A tyrosine on a surface loop of the target offers a binder two things at once: an aromatic face to lean against and a hydroxyl for hydrogen bonding. The target is a cupin type-2 domain-containing protein, and the binder is a nanobody. All structures and binding outcomes here come from computational prediction, not measurement.

Target sequence: MVSLQSLDDLEGEPHAELFPGEEPQTIRLSLDEGEEIAPHQHPDRQIVFHQLSGAVDVTLGEETYELSPGDVARFDGDQYVSPKARSDSEALLVLAPREE

Starting nanobody: QVQLVESGGGLVQAGGSLRLSCAASGSVFGILYMGWYRQAPGKQRELVAAITNDGIAFYADSVKGRFTISRDNAKNTVYLQMNSLKPGDTAVYYCNLLDEPDLQLNSYWGQGTQVTVSS

This is the structural model for those sequences.
């Protein structure tokens, strides 16, 4: 069985769920230029952050990483994450349970 | 189904103080942060301060040392103590809450409260 979704069909900003209520949690992140989400954690998750368009500065704790289209970051959700868009941006995020 | 109600805005002279409050009502089950953004005319909305569920505060550089965010978890209420106010702090201040019940990220915003700092 496959669940299929197009990013352009989603509603919601800054976060739109691709597959509501299903693991792994999959989110389209949409940010306008200059928009910032306050630092927060996703406990017990590992996160894949795939930058699709525009540029985003992702702050993890005290370190900031610039993501450009095509960049993929993987990090633990126990860190305080704060994305800030340098330009109108979209990214795909997967929040998966931690591996055991 | 979350409503945020701000209060405490107003007109104040430079160097003065105000305290903003924001109470969350409705069903909140997985708050990741509560906080404050502000928007001045002709400018983008910017993060001012946020406090996480475990009580860690974050501040914009422009307000560090002057503003203090705090939280009453029993009331789902966040406070922003604003001291040493400057004309540049004039803006509409919006309460914001990020919630994550049942694998769903939800962002909620208040209606905003005006803060005006006269020189």
């Amino acid at each position: 069985m496959v669940s299929l979704q197009s990013l352009d069909d989603l509603e919601g900003e800054p976060h739109a769920e691709l597959f509501p209520g299903e693991e792994p949690q999959t989110i389209r992140l949409s940010l306008d230029e200059g928009e910032e989400i306050a630092p927060h954690q996703h406990p017990d998750r590992q996160i894949v952050f795939h930058q699709l368009s525009g540029a985003v500065d992702v702050t993890l704790g005290e370190e900031t990483y610039e993501l450009s289209p095509g960049d993929v970051a993987r990090f633990d959700g126990d860190q305080y994450v704060s994305p800030k868009a340098r330009s109108d941006s979209e990214a795909l995020l997967v929040l998966a349970p931690r591996e055991e | 189904q979350v409503q945020l109600v701000e209060s405490g805005g107003g007109l104040v002279q430079a160097g003065g103080s105000l305290r903003l409050s924001c109470a969350a009502s409705g069903s909140v089950f997985g708050i990741l942060y509560m906080g404050w953004y502000r928007q001045a005319p002709g400018k983008q909305r910017e993060l001012v301060a946020a406090i996480t569920n475990d009580g860690i505060a974050f501040y914009a550089d422009s307000v560090k040392g002057r503003f203090t965010i705090s939280r009453d978890n029993a009331k789902n209420t966040v406070y922003l103590q604003m001291n040493s106010l400057k004309p540049g702090d004039t803006a509409v201040y919006y309460c914001n809450l990020l919630d994550e019940p049942d694998l769903q990220l939800n962002s909620y915003w208040g209606q905003g409260t005006q803060v005006t700092v006269s020189s």

Numbering runs sequentially along each chain, without an antibody scheme. The tyrosine is target Y80, surrounded by T52, D54, I56 and F58 of the binder's CDR2. In CDR1, L32 and Y33 meet target H40. CDR3 stretches from target P14 to Q25, its L105 nestled among target H15, I27 and H42. Framework residues Y37, Q44 and L47 hold the target loop from E33 to A38. Each variant is compared with the parent, the best design so far.

Predicted binding by the L32Q/L105Y variant trails far behind that of the parent. Binder Q32 gives up the leucine's contact with target H40, and neighboring Y33 loses target I37 and A38. Y105 keeps the old contacts and adds a hydrogen bond to target H15, so a new bond does not guarantee a gain.

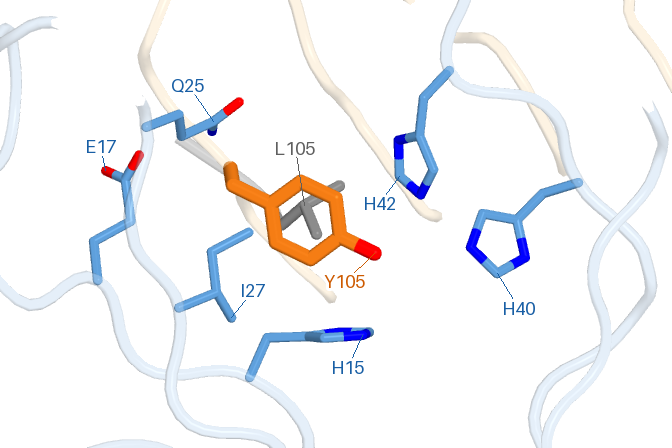
L105Y near target H15, I27 and H42, with the old side chain gray, the new one orange and target residues blue. Throughout, dashed lines are the polar contacts of just the one model drawn; the description keeps to bonds found in a majority of the models.

There is reason to expect that L32D/F58L/L103K makes binding much weaker. The variant cannot be placed reliably, so its contacts are unknown. Two leucines, which met target H40 and the G21/E23 loop, become charged, and the ring against target P39 and Y80 disappears. Any of these could be costly.

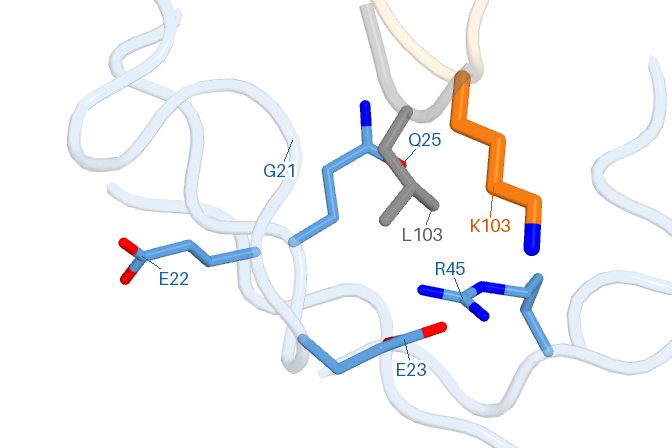
L103K laid onto the earlier design's pose, near target G21, E22 and E23.

What L103K/L105Y does, basically, is sharply reduce predicted binding. Lysine might seem suited to target E22 and E23, but no dependable arrangement emerges to support a salt bridge. Both mutations remove leucines that lay against the target.

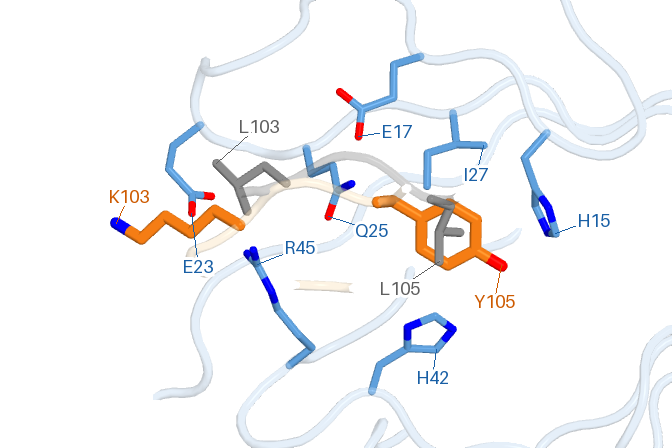
L103K and L105Y with target H15, E23, Q25 and H42.

Modelled binding by Y33I/D54Y falls far below the parent's. Its position on the target is uncertain. The binder gives up a ring spanning target I37, A38 and H40, along with the aspartate that hydrogen-bonds to target Y80.

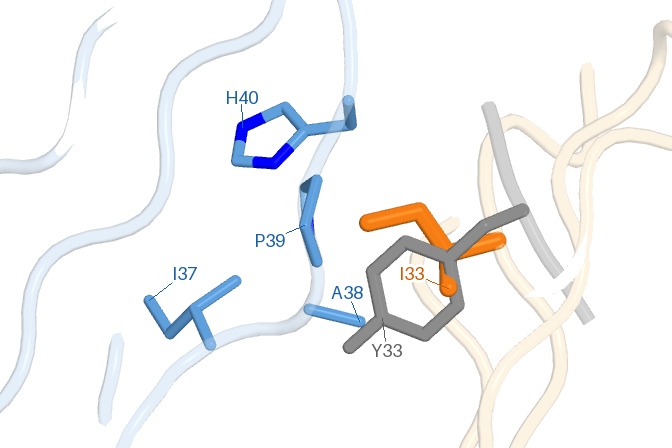
Y33I beside target I37, A38 and H40.

We can expect T52D/D54T/F58Y to weaken binding. The hydrogen bond to target Y80 moves to binder D52, while T54 only grazes that ring and Y58 retains just target P39. Binder L32 also loses target H40. Relocating the bond apparently does not make up for the lost packing.

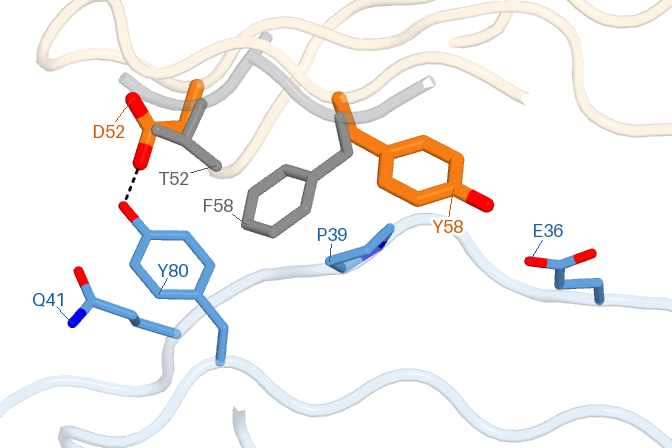
T52D and F58Y near target P39 and Y80.

T52V/E100Y/Q104N greatly reduces predicted binding. Binder V52 still touches target Y80, Y100 hydrogen-bonds to target R45 as well as Q25, and N104 trades target E17 for P20 and the G21 backbone. These plausible contacts do not explain the drop.

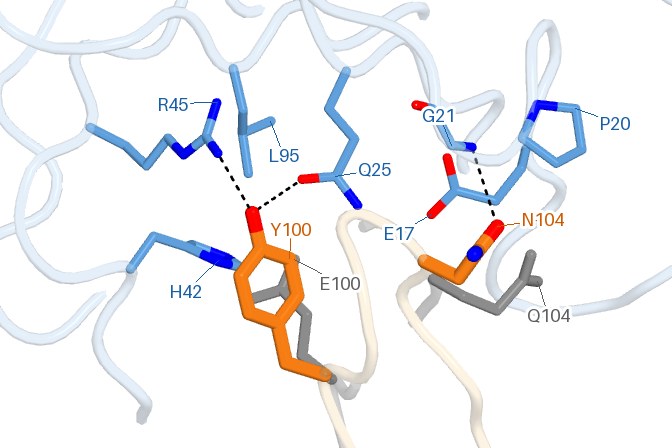
E100Y and Q104N with target E17, P20, G21, Q25 and R45.

The F58V/E100S variant lags far behind the parent in computed binding. Binder V58 reaches target P39 but not Y80, and S100 loses the hydrogen bond to target Q25. Binder Q104 leaves target E17 and bonds to Q25 through its backbone. Both new side chains may simply be too short.

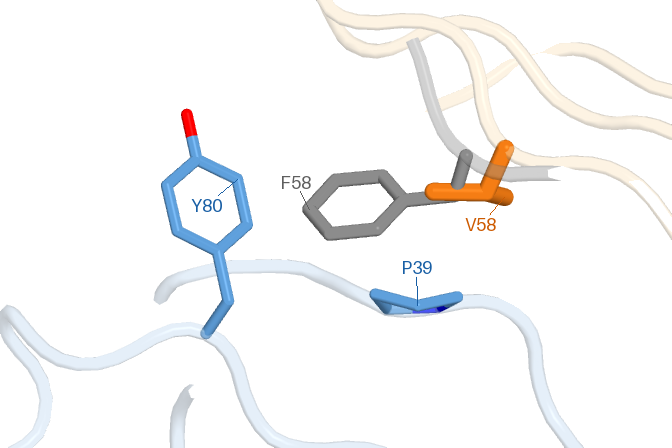
F58V beside target P39 and Y80.

Binding is expected to be much weaker with D54I/F58L. No trustworthy complex results. The mutations remove both a hydrogen bond and an aromatic contact to target Y80, suggesting that hydrophobicity alone is not enough there.

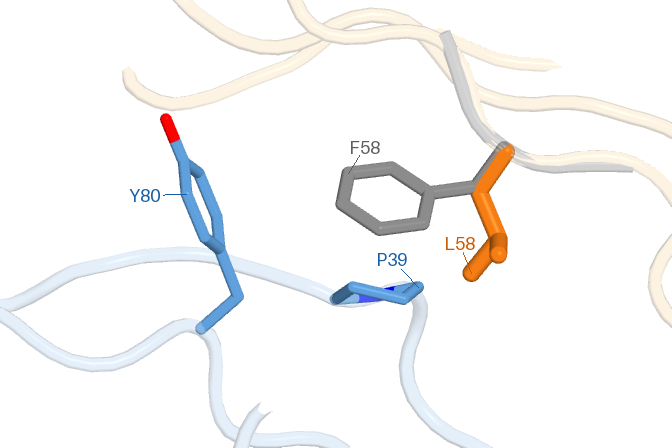
F58L laid onto the earlier design's pose, near target P39 and Y80.

What I56V/N106S/S107T does is boost predicted binding, and this variant becomes the parent. Binder V56 still meets target Y80, T107 still meets target P14, and position 106 has no lasting contact before or after. Threonine's extra methyl may suit the proline ring, but the contacts do not reveal which mutation helps.

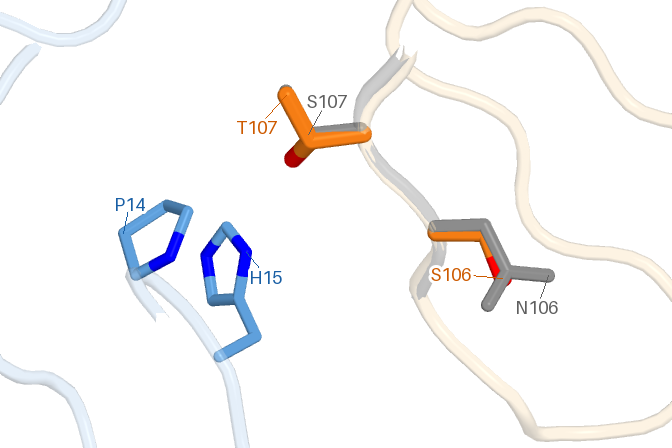
N106S and S107T near target P14 and H15.

Predicted binding by Y33F/L98I/D102F falls well short of the new parent's, a large loss. Binder F33 preserves the tyrosine's contacts, and position 102 still just brushes target G21. However, I98 loses target H40 and scarcely reaches H15, V56 leaves target Y80, and L103 leaves target Q25. Branching near the backbone at 98 may be a poor fit, though it is not tested alone.

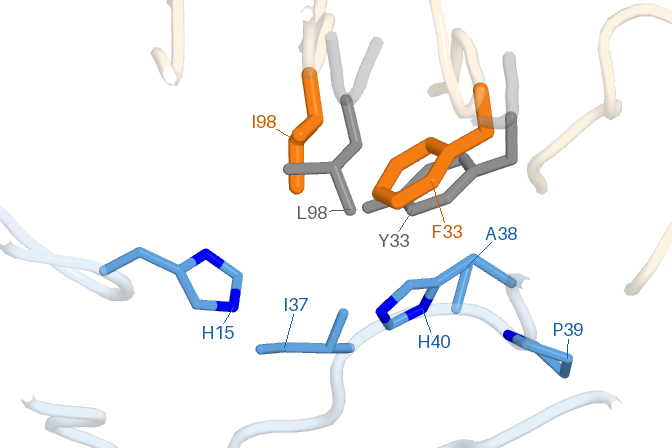
Y33F and L98I with target H15, I37, A38 and H40.

There is reason to expect stronger binding from A57I/E100N, and both mutations are carried forward. Binder N100 keeps the hydrogen bond to target Q25, so that bond needs no charge. Shedding a carboxylate may help against this acidic target, although the tyrosine and serine variants shed it too and fared badly alongside other mutations. I57 makes no persistent contact but could contribute indirectly.

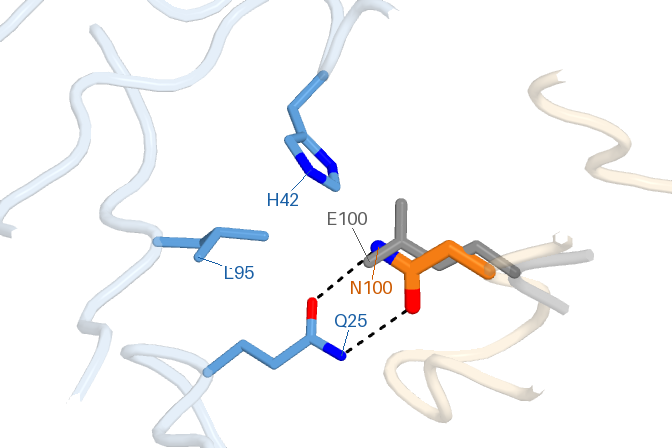
E100N near target Q25, H42 and L95.

D54I/D102N cuts predicted binding sharply. Binder I54 cannot hydrogen-bond to target Y80 through its side chain and only skims it, while T52 loses that ring too. Position 102 remains marginal at target G21, so suspicion falls mainly on 54.

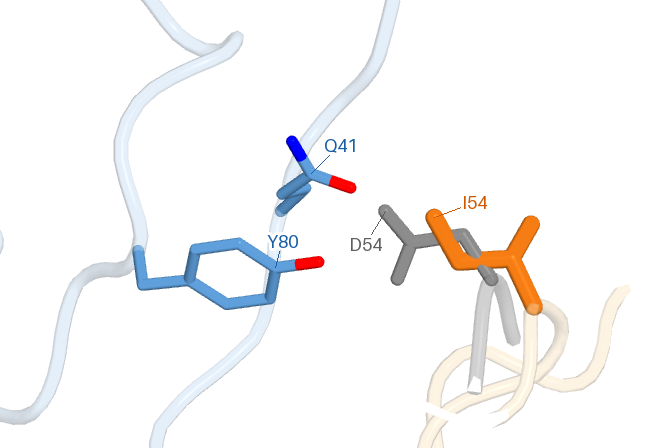
D54I beside target Q41 and Y80.

In modelled binding, T52S/L103I/L105V trails the parent. Binder S52 keeps target Y80, and I103 keeps its packing while its backbone hydrogen bond shifts from target Q25 to G21. The shorter V105 touches target E17 but no longer reaches H42, a possible source of the loss.

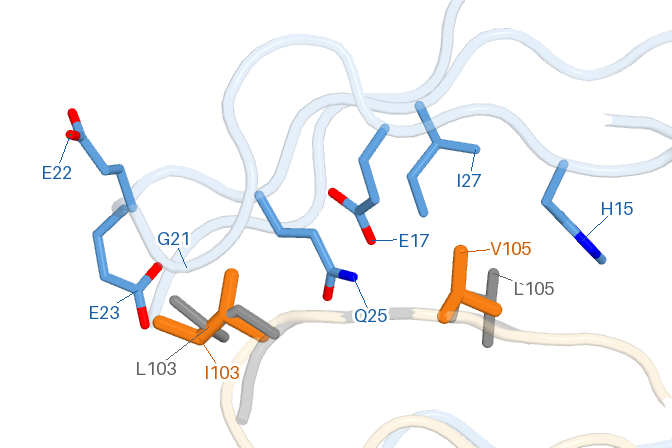
L103I and L105V with target H15, G21, Q25 and I27.

L32P/F58H/L98M is expected to make binding far weaker. The binder has no well-defined placement. Both leucines against target H40 are replaced, proline constrains the CDR1 backbone, and a more polar ring takes position 58. Their effects cannot be separated.

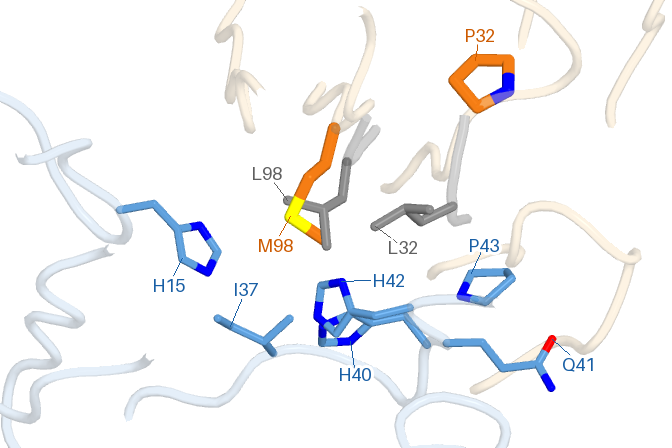
L32P and L98M around target H40.

What L105V/T107A does is lower predicted binding greatly. The way this variant sits is unresolved. It trims two CDR3 side chains, one against target H15, I27 and H42 and one against P14, which plausibly loosens the loop's hold.

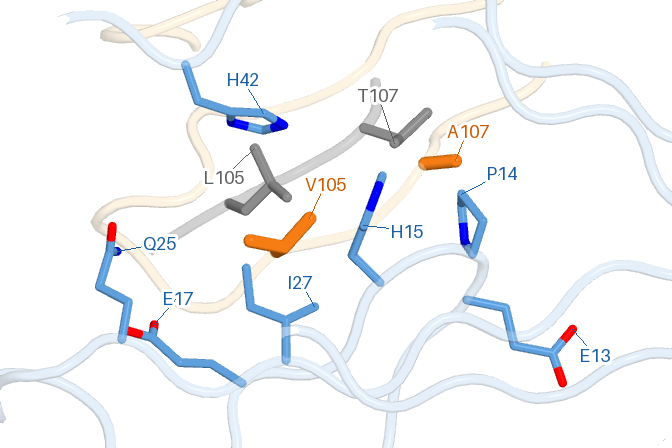
L105V and T107A with target P14, H15, I27 and H42.

Predicted binding by D99Q/P101A surpasses that of the parent, which it replaces. Neither position holds a stable contact before or after, and binder L103 even loses its backbone hydrogen bond to target Q25. Contacts do not explain the gain. Less negative charge or a freer CDR3 backbone might.

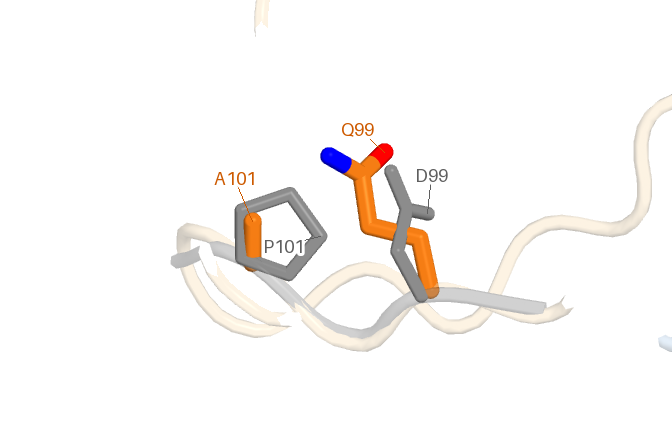
D99Q and P101A, with no target residue close enough to be drawn.

We should expect D54S/L105V to weaken binding. Binder S54 retains the hydrogen bond to target Y80, while V105 again loses target H42. This fits a need for leucine's reach, although the loss of aspartate may also matter.

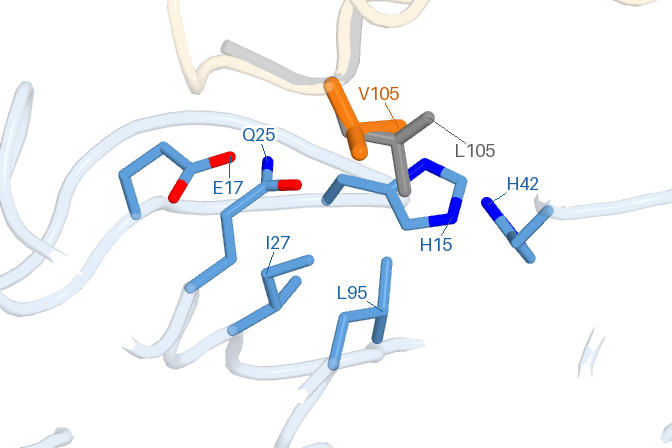
L105V among target H15, I27 and H42.

Y33S/F58N reduces computed binding. Binder S33 gives up target I37 and A38 and makes only glancing contact with P39 and H40. N58 keeps target P39 but loses Y80. Small polar groups apparently cannot cover the surface that the two rings did.

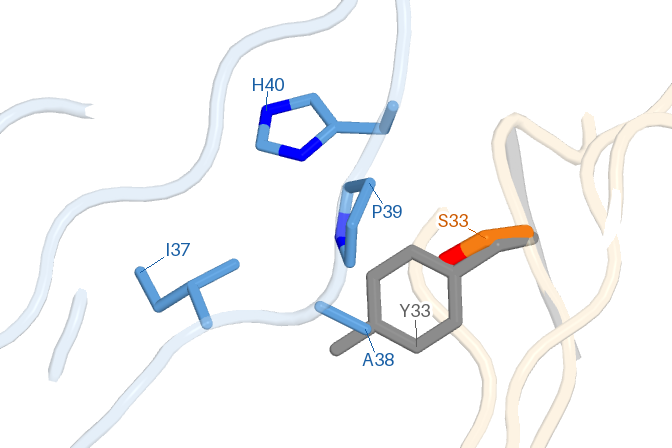
Y33S beside target I37, A38, P39 and H40.

Predicted binding by L32I/L103F is far below the parent's. Binder I32 still meets target H40, but F103 loses target E22 and T52 loses target Y80. These modest changes hardly account for so large a drop, though side-chain shape may matter.

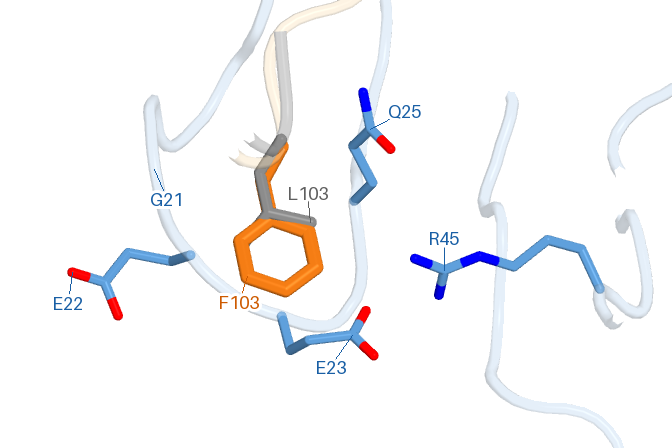
L103F near target G21, E22 and E23.

The best design overall carries I56V/A57I/D99Q/E100N/P101A/N106S/S107T. It is predicted to bind far better than the starting nanobody, with a confidently modelled interface.

Final nanobody: QVQLVESGGGLVQAGGSLRLSCAASGSVFGILYMGWYRQAPGKQRELVAAITNDGVIFYADSVKGRFTISRDNAKNTVYLQMNSLKPGDTAVYYCNLLQNADLQLSTYWGQGTQVTVSS

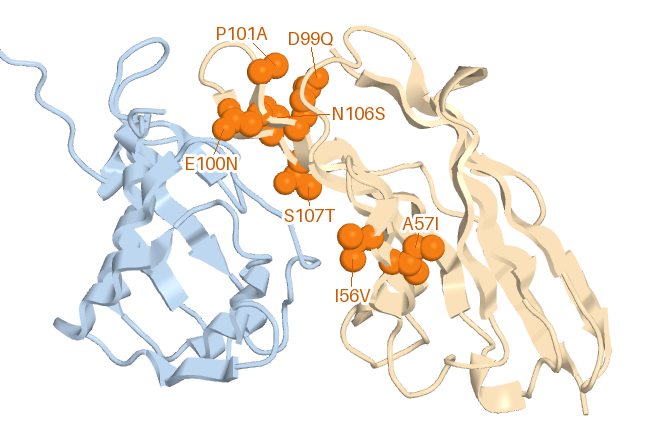
The final complex, with the target pale blue, the binder pale orange and side chains that differ from the start as orange spheres.

What does this target want? Since mutations always came in groups, the preferences at single positions are inferences. Around target Y80, the predictions favor binder D54 as a hydrogen-bond partner, phenylalanine at 58 bridging to target P39, and compact T52 and V56. Around target H40, they favor Y33 with leucines at 32 and 98. In CDR3 they favor leucine at 103 against target G21 to E23, leucine at 105 reaching target H42, N100 bonding to target Q25, Q104 against target E17 and T107 against target P14. The framework contacts from Y37, Q44 and L47 persist but were never varied.

The predictions argue against shrinking the rings at 33 and 58, placing a hydrophobic residue at 54, or replacing the interface leucines, even with close relatives. They favor keeping that core and tuning its surroundings with conservative substitutions, fewer acidic residues at 99 and 100, and changes at positions that do not touch the target.